User: What is the starting design, and how does it sit on its target?

Target, an IrrE N-terminal-like domain-containing protein: MMYDYNELRAYVDKWQGILRLKDWDLKLTLVESEWRKTGDVKIDQDDKKAIVLINNHNPKQTNIESVIIHELLHIKLWVMDQMIEELLHCVYGEDEDDPKFSFAYSQFMNLLEQTTEDLAKDYKELGAEDRSVSFSRVQRQADEEAGKKAPDIITD

Starting binder: GIDKGEVLFYLKKEIDENQEIELYVYRDKKGDSVIYLYQLFIHFEMEVKIKGEQLDQGIEQVRRIFRYYDLDSEALEEAIKKLRQ

Folding the sequences together gives this model.
């Protein structure tokens, strides 16, 4: 099922705000041809411009908002990402086919992607909460301490 | 391809709806111990062969991946024993 550009742009605008990326100029591009990845982002740190790429050809994930969060988090992590890559070149040299560099970089990419996806799912859960029930977790703790049965948490 | 002599462990698994892992633990045709790891992530696609001086660290990385995705590692650990003989 293909998404509408304006729907995805609304997700970008929402999460740009929540993730404090409003100093960035974000462009959204939908990939309408065969593509193995689900998302990507091309980052210009110096000008604070980024192009978010979303796979809109064949649905690889039904939670497209989570994918958008994932890509925006790569923007937040970009400076650390680039510092690590530069450090690995300082340690192992400029030959990207060197086995030591290649392996160390693969370890980094694995951890970066796992961490980014974990955070994206965490933010998706938190961003979906209705803030009008801000006491819900502590209310359960208070009820347990008082010997009361905890009520179900109801969000809009 | 992979220049495989003896495959000690193989796994291909979709982790989530948009992530995939393919792993070989093997000896190549020269008898050298190799780990081949392919991963499809949301943002990246990567492929790496791990051998020689990086092999011990590569084994630890594969163990970490298995723990992270809660994969059954019994067969993997048997293959690691054979690889280190």
């Amino acid at each position: 099922m293909m998404y509408d550009y304006n729907e995805l742009r609304a997700y970008v605008d929402k999460w740009q705000g929540i993730l404090r990326l409003k100093d960035w100029d974000l462009k959204l591009t939908l990939v309408e041809s065969e593509w193995r990845k689900t998302g990507d982002v091309k980052i210009d740190q110096d000008d604070k411009k980024a192009i978010v790429l979303i796979n809109n050809h064949n649905p690889k994930q039904t939670n497209i908002e989570s994918v958008i969060i994932h890509e925006l988090l790569h923007i937040k992590l970009w400076v650390m990402d680039q510092m690590i890559e530069e450090l690995l070149h300082c340690v192992y040299g400029e030959d990207e086919d060197d086995p030591k560099f290649s392996f160390a970089y693969s370890q980094f990419m694995n951890l970066l992607e796992q961490t980014t996806e974990d955070l994206a799912k965490d933010y998706k859960e938190l961003g979906a909460e209705d803030r009008s029930v801000s006491f819900s977790r502590v209310q359960r703790q208070a009820d347990e301490e008082a010997g009361k049965k905890a009520p179900d948490i109801i969000t809009d | 391809g992979i220049d495989k002599g003896e495959v000690l462990f193989y796994l291909k698994k979709e982790i989530d709806e948009n992530q995939e892992i393919e792993l070989y633990v093997y000896r190549d045709k020269k008898g050298d111990s190799v780990i081949y790891l392919y991963q499809l992530f949301i943002h990246f696609e990567m492929e790496v062969k791990i051998k020689g001086e990086q092999l011990d660290q590569g084994i630890e990385q594969v163990r970490r991946i298995f723990r992270y995705y809660d994969l059954d590692s019994e067969a993997l650990e048997e293959a690691i024993k054979k690889l280190r003989q």

Expert: It is an 85-residue minibinder. All structures and outcomes here are computed predictions, and none comes from an experiment.

The binder's loop from F41 to F44 lies among target H70, E71, H74 and E113, with I42 hydrogen-bonding backbone to backbone with target T38 and G39. The binder's fourth strand and first helix cover a helical stretch of the target from K100 to D118. Salt bridges join binder D16, E45 and E53 to target K121, R36 and K100, respectively.

User: How does M46T/Q54L/Q61S do in the opening round?

Expert: It scores below the starting design, which remains the running best. On the fourth strand, T46 only grazes target S106, where methionine lay against S106 and M109. In the helix, L54 adds contact with target P99, and S61 hydrogen-bonds to target Q107 instead of packing against it. Lost strand packing may outweigh those gains, but the changes are not separated.

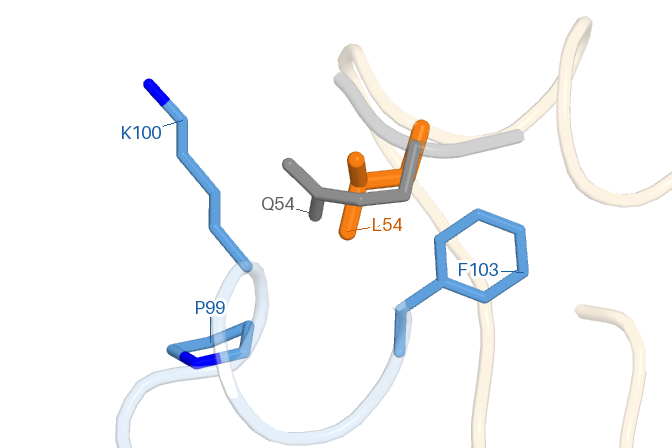
Q54L beside target P99, K100 and F103, with the old side chain gray, the new one orange and target residues blue. Dashes in these pictures mark polar contacts in a single prediction; only those that persist from model to model count as bonds in the text.

User: What about M46Q alone?

Expert: The modelled interaction gets stronger, making this the running best. Q46 gives up methionine's contact with target M109 but stays against S106 and hydrogen-bonds to its backbone. Glutamine offers similar reach with a polar tip, which probably suits this spot better than methionine or the short threonine.

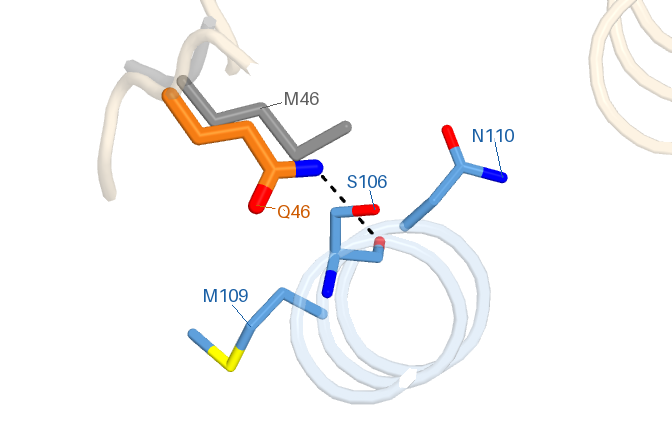
M46Q with target S106, M109 and N110.

User: And E20L/L40F, on the second and third strands?

Expert: That pair is expected to reduce affinity sharply. Binder E20 forms a salt bridge with target R36 in the running best, whereas L20 finds no lasting partner. F40 rests against R36 much as leucine did. Losing the charge pair is a plausible cost, though the bulkier ring could also matter.

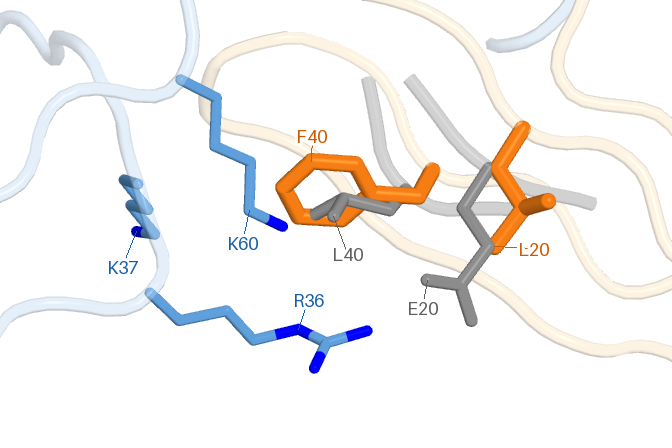
L40F and E20L near target R36, K37 and K60.

User: What comes of E17D/Y38T/I65L?

Expert: It scores far below the running best, and the prediction cannot place the binder reliably. Beforehand, binder E17 hydrogen-bonds with the target loop at K60 and T62, Y38 hydrogen-bonds to target R36, and I65 leans on target N110. Shortening or reshaping these side chains could disturb any of those contacts, but no new pose shows which.

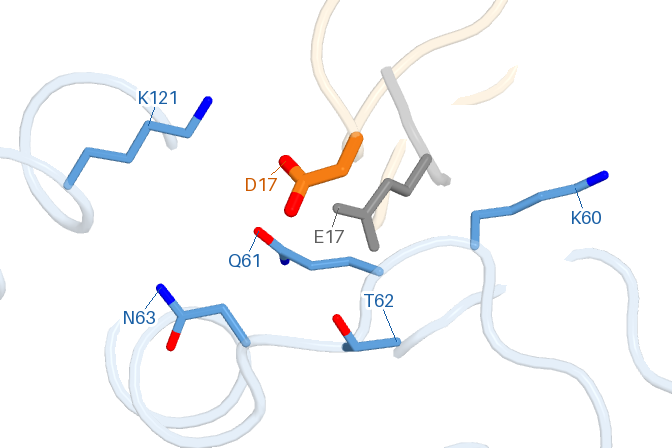
E17D by target K60, Q61, T62, N63 and K121.

User: How does L40N/Y68F fare?

Expert: This is expected to be a much weaker binder, again without a trustworthy pose. In the running best, L40 lies against target R36, while Y68 in the helix hydrogen-bonds to target D118 and the Q114 backbone. Phenylalanine lacks tyrosine's hydroxyl, and asparagine makes position 40 polar. Either could be responsible.

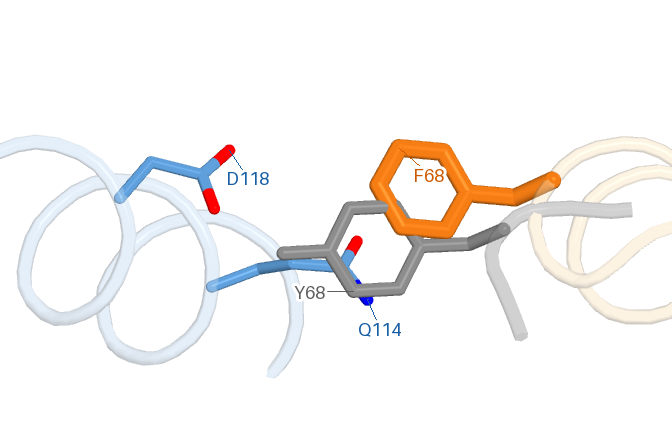
Y68F beside target Q114 and D118.

User: What does Q39K/I42T/E45D do?

Expert: The modelled interaction gets far weaker, and the binder's placement is uncertain. The changes affect Q39's hydrogen bond to target N110, I42's packing against target T38, H70 and E117, and E45's salt bridge with target R36. Threonine offers less nonpolar surface and aspartate less reach, but their effects cannot be told apart.

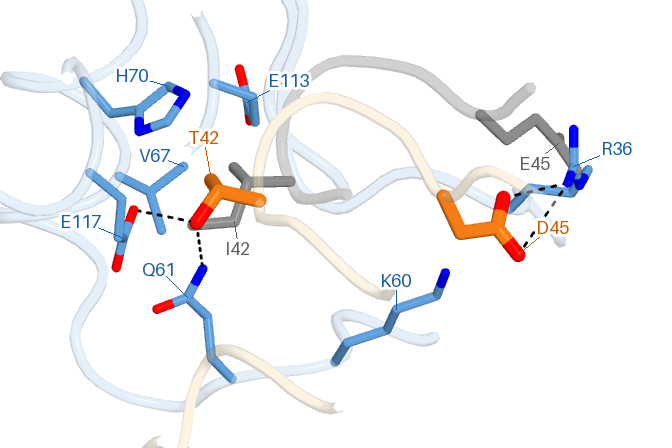
I42T and E45D with target R36, K60, Q61, V67, H70, E113 and E117.

User: And a round with I42S/Q61I?

Expert: It falls far below the running best. S42 hydrogen-bonds to target K37 and E71, but isoleucine's packing and the backbone pairing with target T38 and G39 disappear. Binder I61 touches target F103 and Q107, as glutamine did. Binder E17 also ends up near the like-charged target E117. This suggests that the serine lets the binder shift, although it is not tested alone.

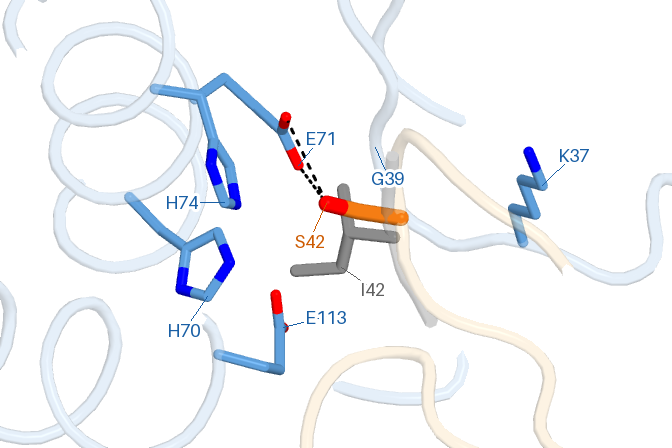
I42S, with the old binder laid onto the new pose, among target K37, G39, H70, E71, H74 and E113.

User: What happens with Y68A by itself?

Expert: A large drop in affinity is predicted. Alanine keeps none of tyrosine's packing or hydrogen bonding at target Q114 and D118. Elsewhere, binder E17 loses hold of target K60 and T62, so the tyrosine probably helps set the position of the whole binder.

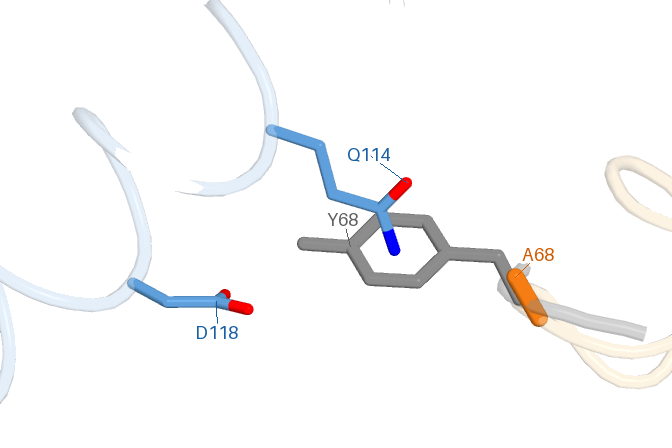
Y68A opposite target Q114 and D118.

User: How about F41K, in the loop?

Expert: The modelled interaction weakens. Phenylalanine touches target N110 and E113, while lysine keeps only E113 and forms no salt bridge with it. Binder Q46 also trades its bond to the target S106 backbone for one to the side chain. A nearby acid evidently does not ensure that a positive charge helps.

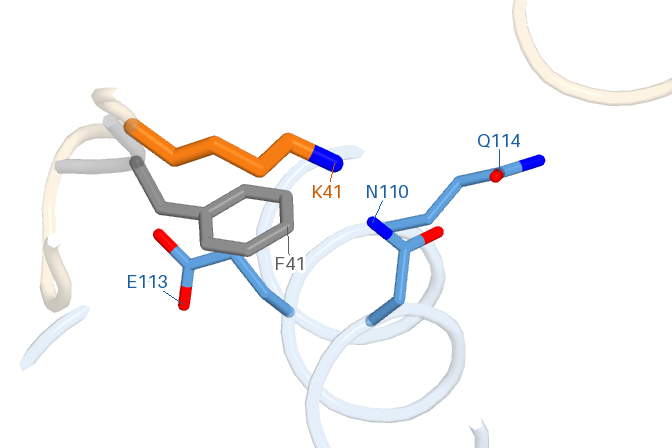
F41K near target N110, E113 and Q114.

User: What does F41A/Q61H bring?

Expert: It is expected to enhance affinity, and it becomes the running best, with M46Q retained. A41 touches target E113 but not N110. In the helix, H61 keeps contact with target F103 and Q107 and extends to N110, and binder V48 now meets F103 too. The histidine ring may fill this patch better, though the gain belongs to the pair.

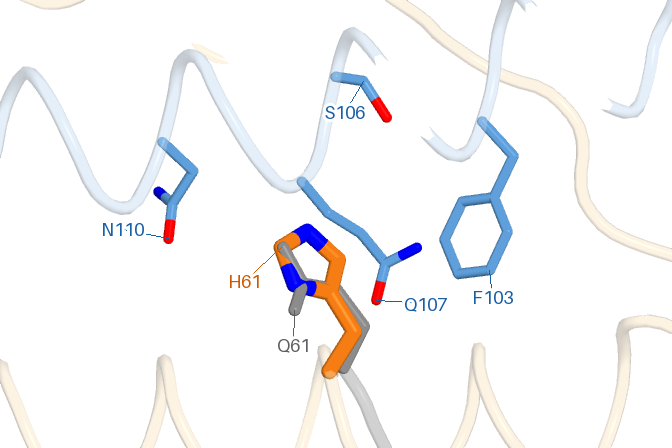
Q61H with target F103, S106, Q107 and N110.

User: And I50V, on the fourth strand?

Expert: That scores below the running best. Valine still touches target F103, and binder Q54 even gains a hydrogen bond to the target P99 backbone, so the contacts do not explain the decline. Perhaps the smaller side chain covers the aromatic ring less well.

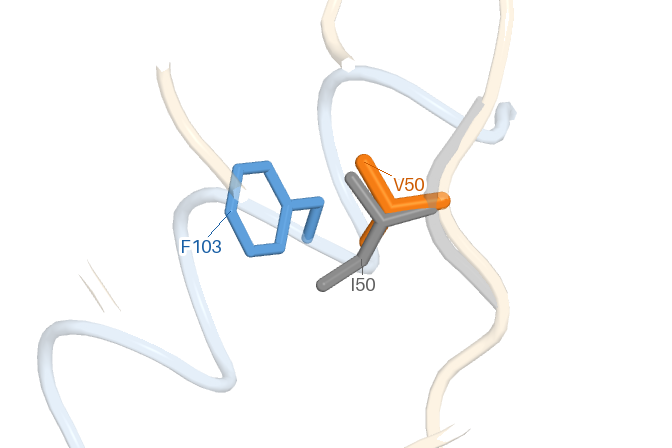
I50V against target F103.

User: What is the effect of H61N?

Expert: The design is expected to be a far weaker binder. Asparagine only brushes target Q107 and N110 and misses F103, all of which histidine packs against. Binder V48 loses F103 as well. This single change suggests that histidine's size and flat shape matter here, beyond its polarity.

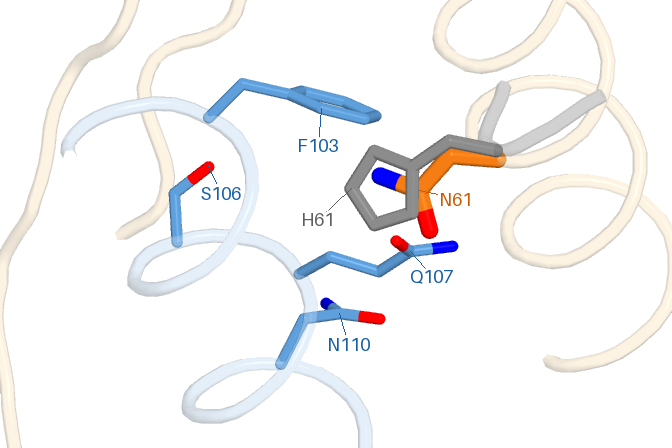
H61N with target F103, S106, Q107 and N110.

User: How does A41M/I42F/H61N turn out?

Expert: It also scores far below the running best. M41 adds contact with target N110 and Q114. F42 still lies against target H70 and E117, but loses the backbone bonds to G39 and E113. N61 packs only against target Q107. Since H61N is costly alone, this round says little about the other changes.

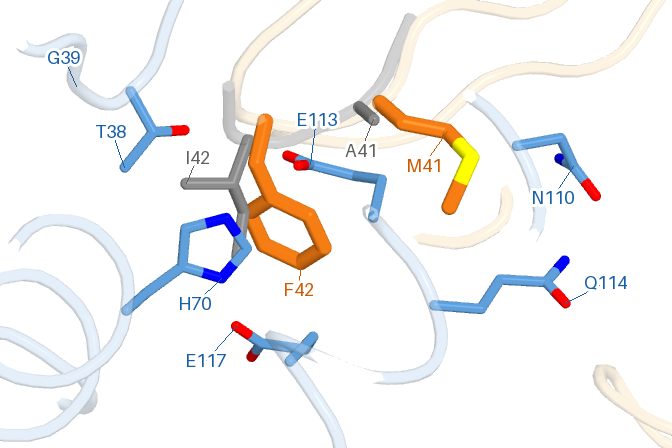
I42F and A41M among target T38, G39, H70, N110, E113, Q114 and E117.

User: What about N18E/I42S, both in loops?

Expert: The modelled interaction gets much weaker. E18 swaps asparagine's hydrogen bond to target T38 for one to target Q61, and brings its negative charge near target E117. S42 hydrogen-bonds to target H70, E71 and E113, yet again lacks the packing and backbone pairing of isoleucine. Both charge repulsion and a poorly seated loop may contribute.

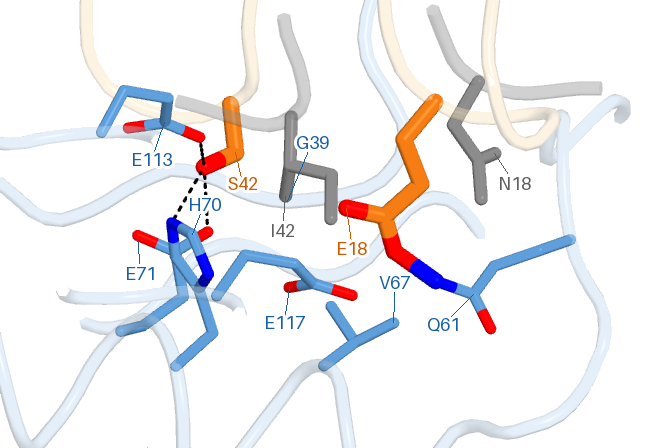
I42S and N18E with target G39, Q61, V67, H70, E71, E113 and E117.

User: And A41F/H43D/Q54L?

Expert: This is expected to be a stronger binder, and it takes over as the running best. The restored F41 touches target E113, as alanine did. D43 gives up histidine's hydrogen bond to target E71 and bonds to H70 and H74 instead, despite the nearby acids E71 and E113. L54 adds target P99 to its contacts with K100 and F103. Binder I42 gains target V67 and D16 pairs with target K121, while E20 loses its salt bridge to target R36.

A carboxylate plausibly suits the histidines, and leucine the proline and aromatic ring. Still, no change is isolated, and Q54L also appears in the lower-scoring opening round.

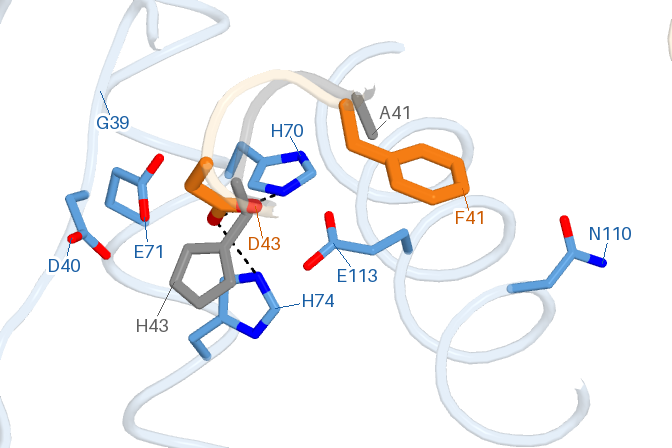
H43D and A41F near target G39, D40, H70, E71, H74, N110 and E113.

User: What follows from E17D/R64F/Y69F?

Expert: Predicted affinity is essentially unchanged, so the running best stays. D17 only skims target K60 and Q61, losing glutamate's bond to the T62 backbone. In the helix, F64 and F69 settle against target L111 and Q114, respectively, where the old residues made little contact with the target. That added packing may offset the losses, which include the salt bridge from binder D16 to target K121.

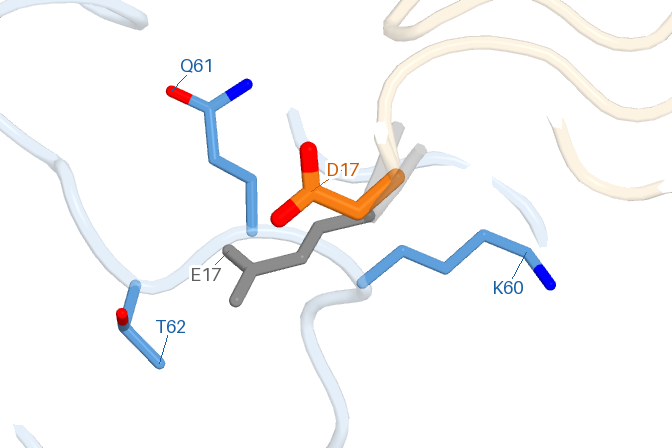
E17D beside target K60, Q61 and T62.

User: Which design is best overall?

Expert: The one from the A41F/H43D/Q54L round. It carries H43D/M46Q/Q54L/Q61H relative to the start, with position 41 back at phenylalanine. It scores far above the starting design, and its interface is predicted with confidence.

Final binder: GIDKGEVLFYLKKEIDENQEIELYVYRDKKGDSVIYLYQLFIDFEQEVKIKGELLDQGIEHVRRIFRYYDLDSEALEEAIKKLRQ

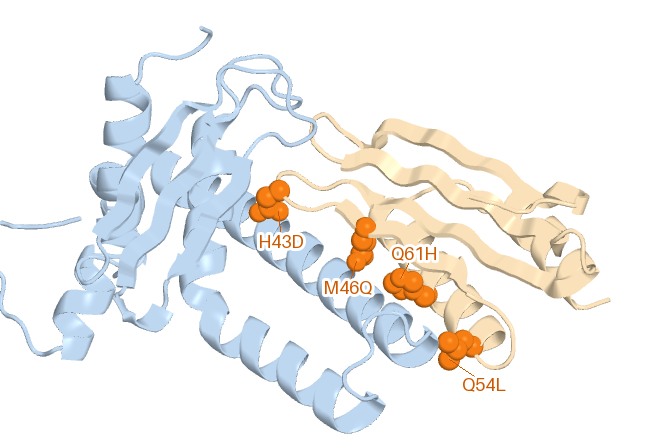
The whole final complex, with the target pale blue, the binder pale orange and side chains that differ from the start as orange spheres.

User: So what does this target want from a binder?

Expert: Along the target helix, the predictions favor glutamine at binder position 46 to reach the S106 backbone, isoleucine at 50 against F103, histidine at 61 across F103, Q107 and N110, and tyrosine at 68 for Q114 and D118. Single changes support each of these, with large predicted losses from shrinking 61 or 68.

In the binder loop, they favor I42 packed against target V67 and H70, with its backbone paired to T38 and G39. Every replacement there scores far lower, though always alongside other changes. Binder D43 facing target H70 and H74, and L54 by target P99, are favored as part of a combination. Position 41 accommodates phenylalanine or alanine, depending on its company. The best design also keeps acids at binder 16, 45 and 53 opposite target K121, R36 and K100.

The predictions argue against lysine at binder position 41, small polar residues at 42, and trading close packing for extra hydrogen bonds. Nearby like charges call for caution, but D43 suggests they can be tolerated when the side chain has good partners.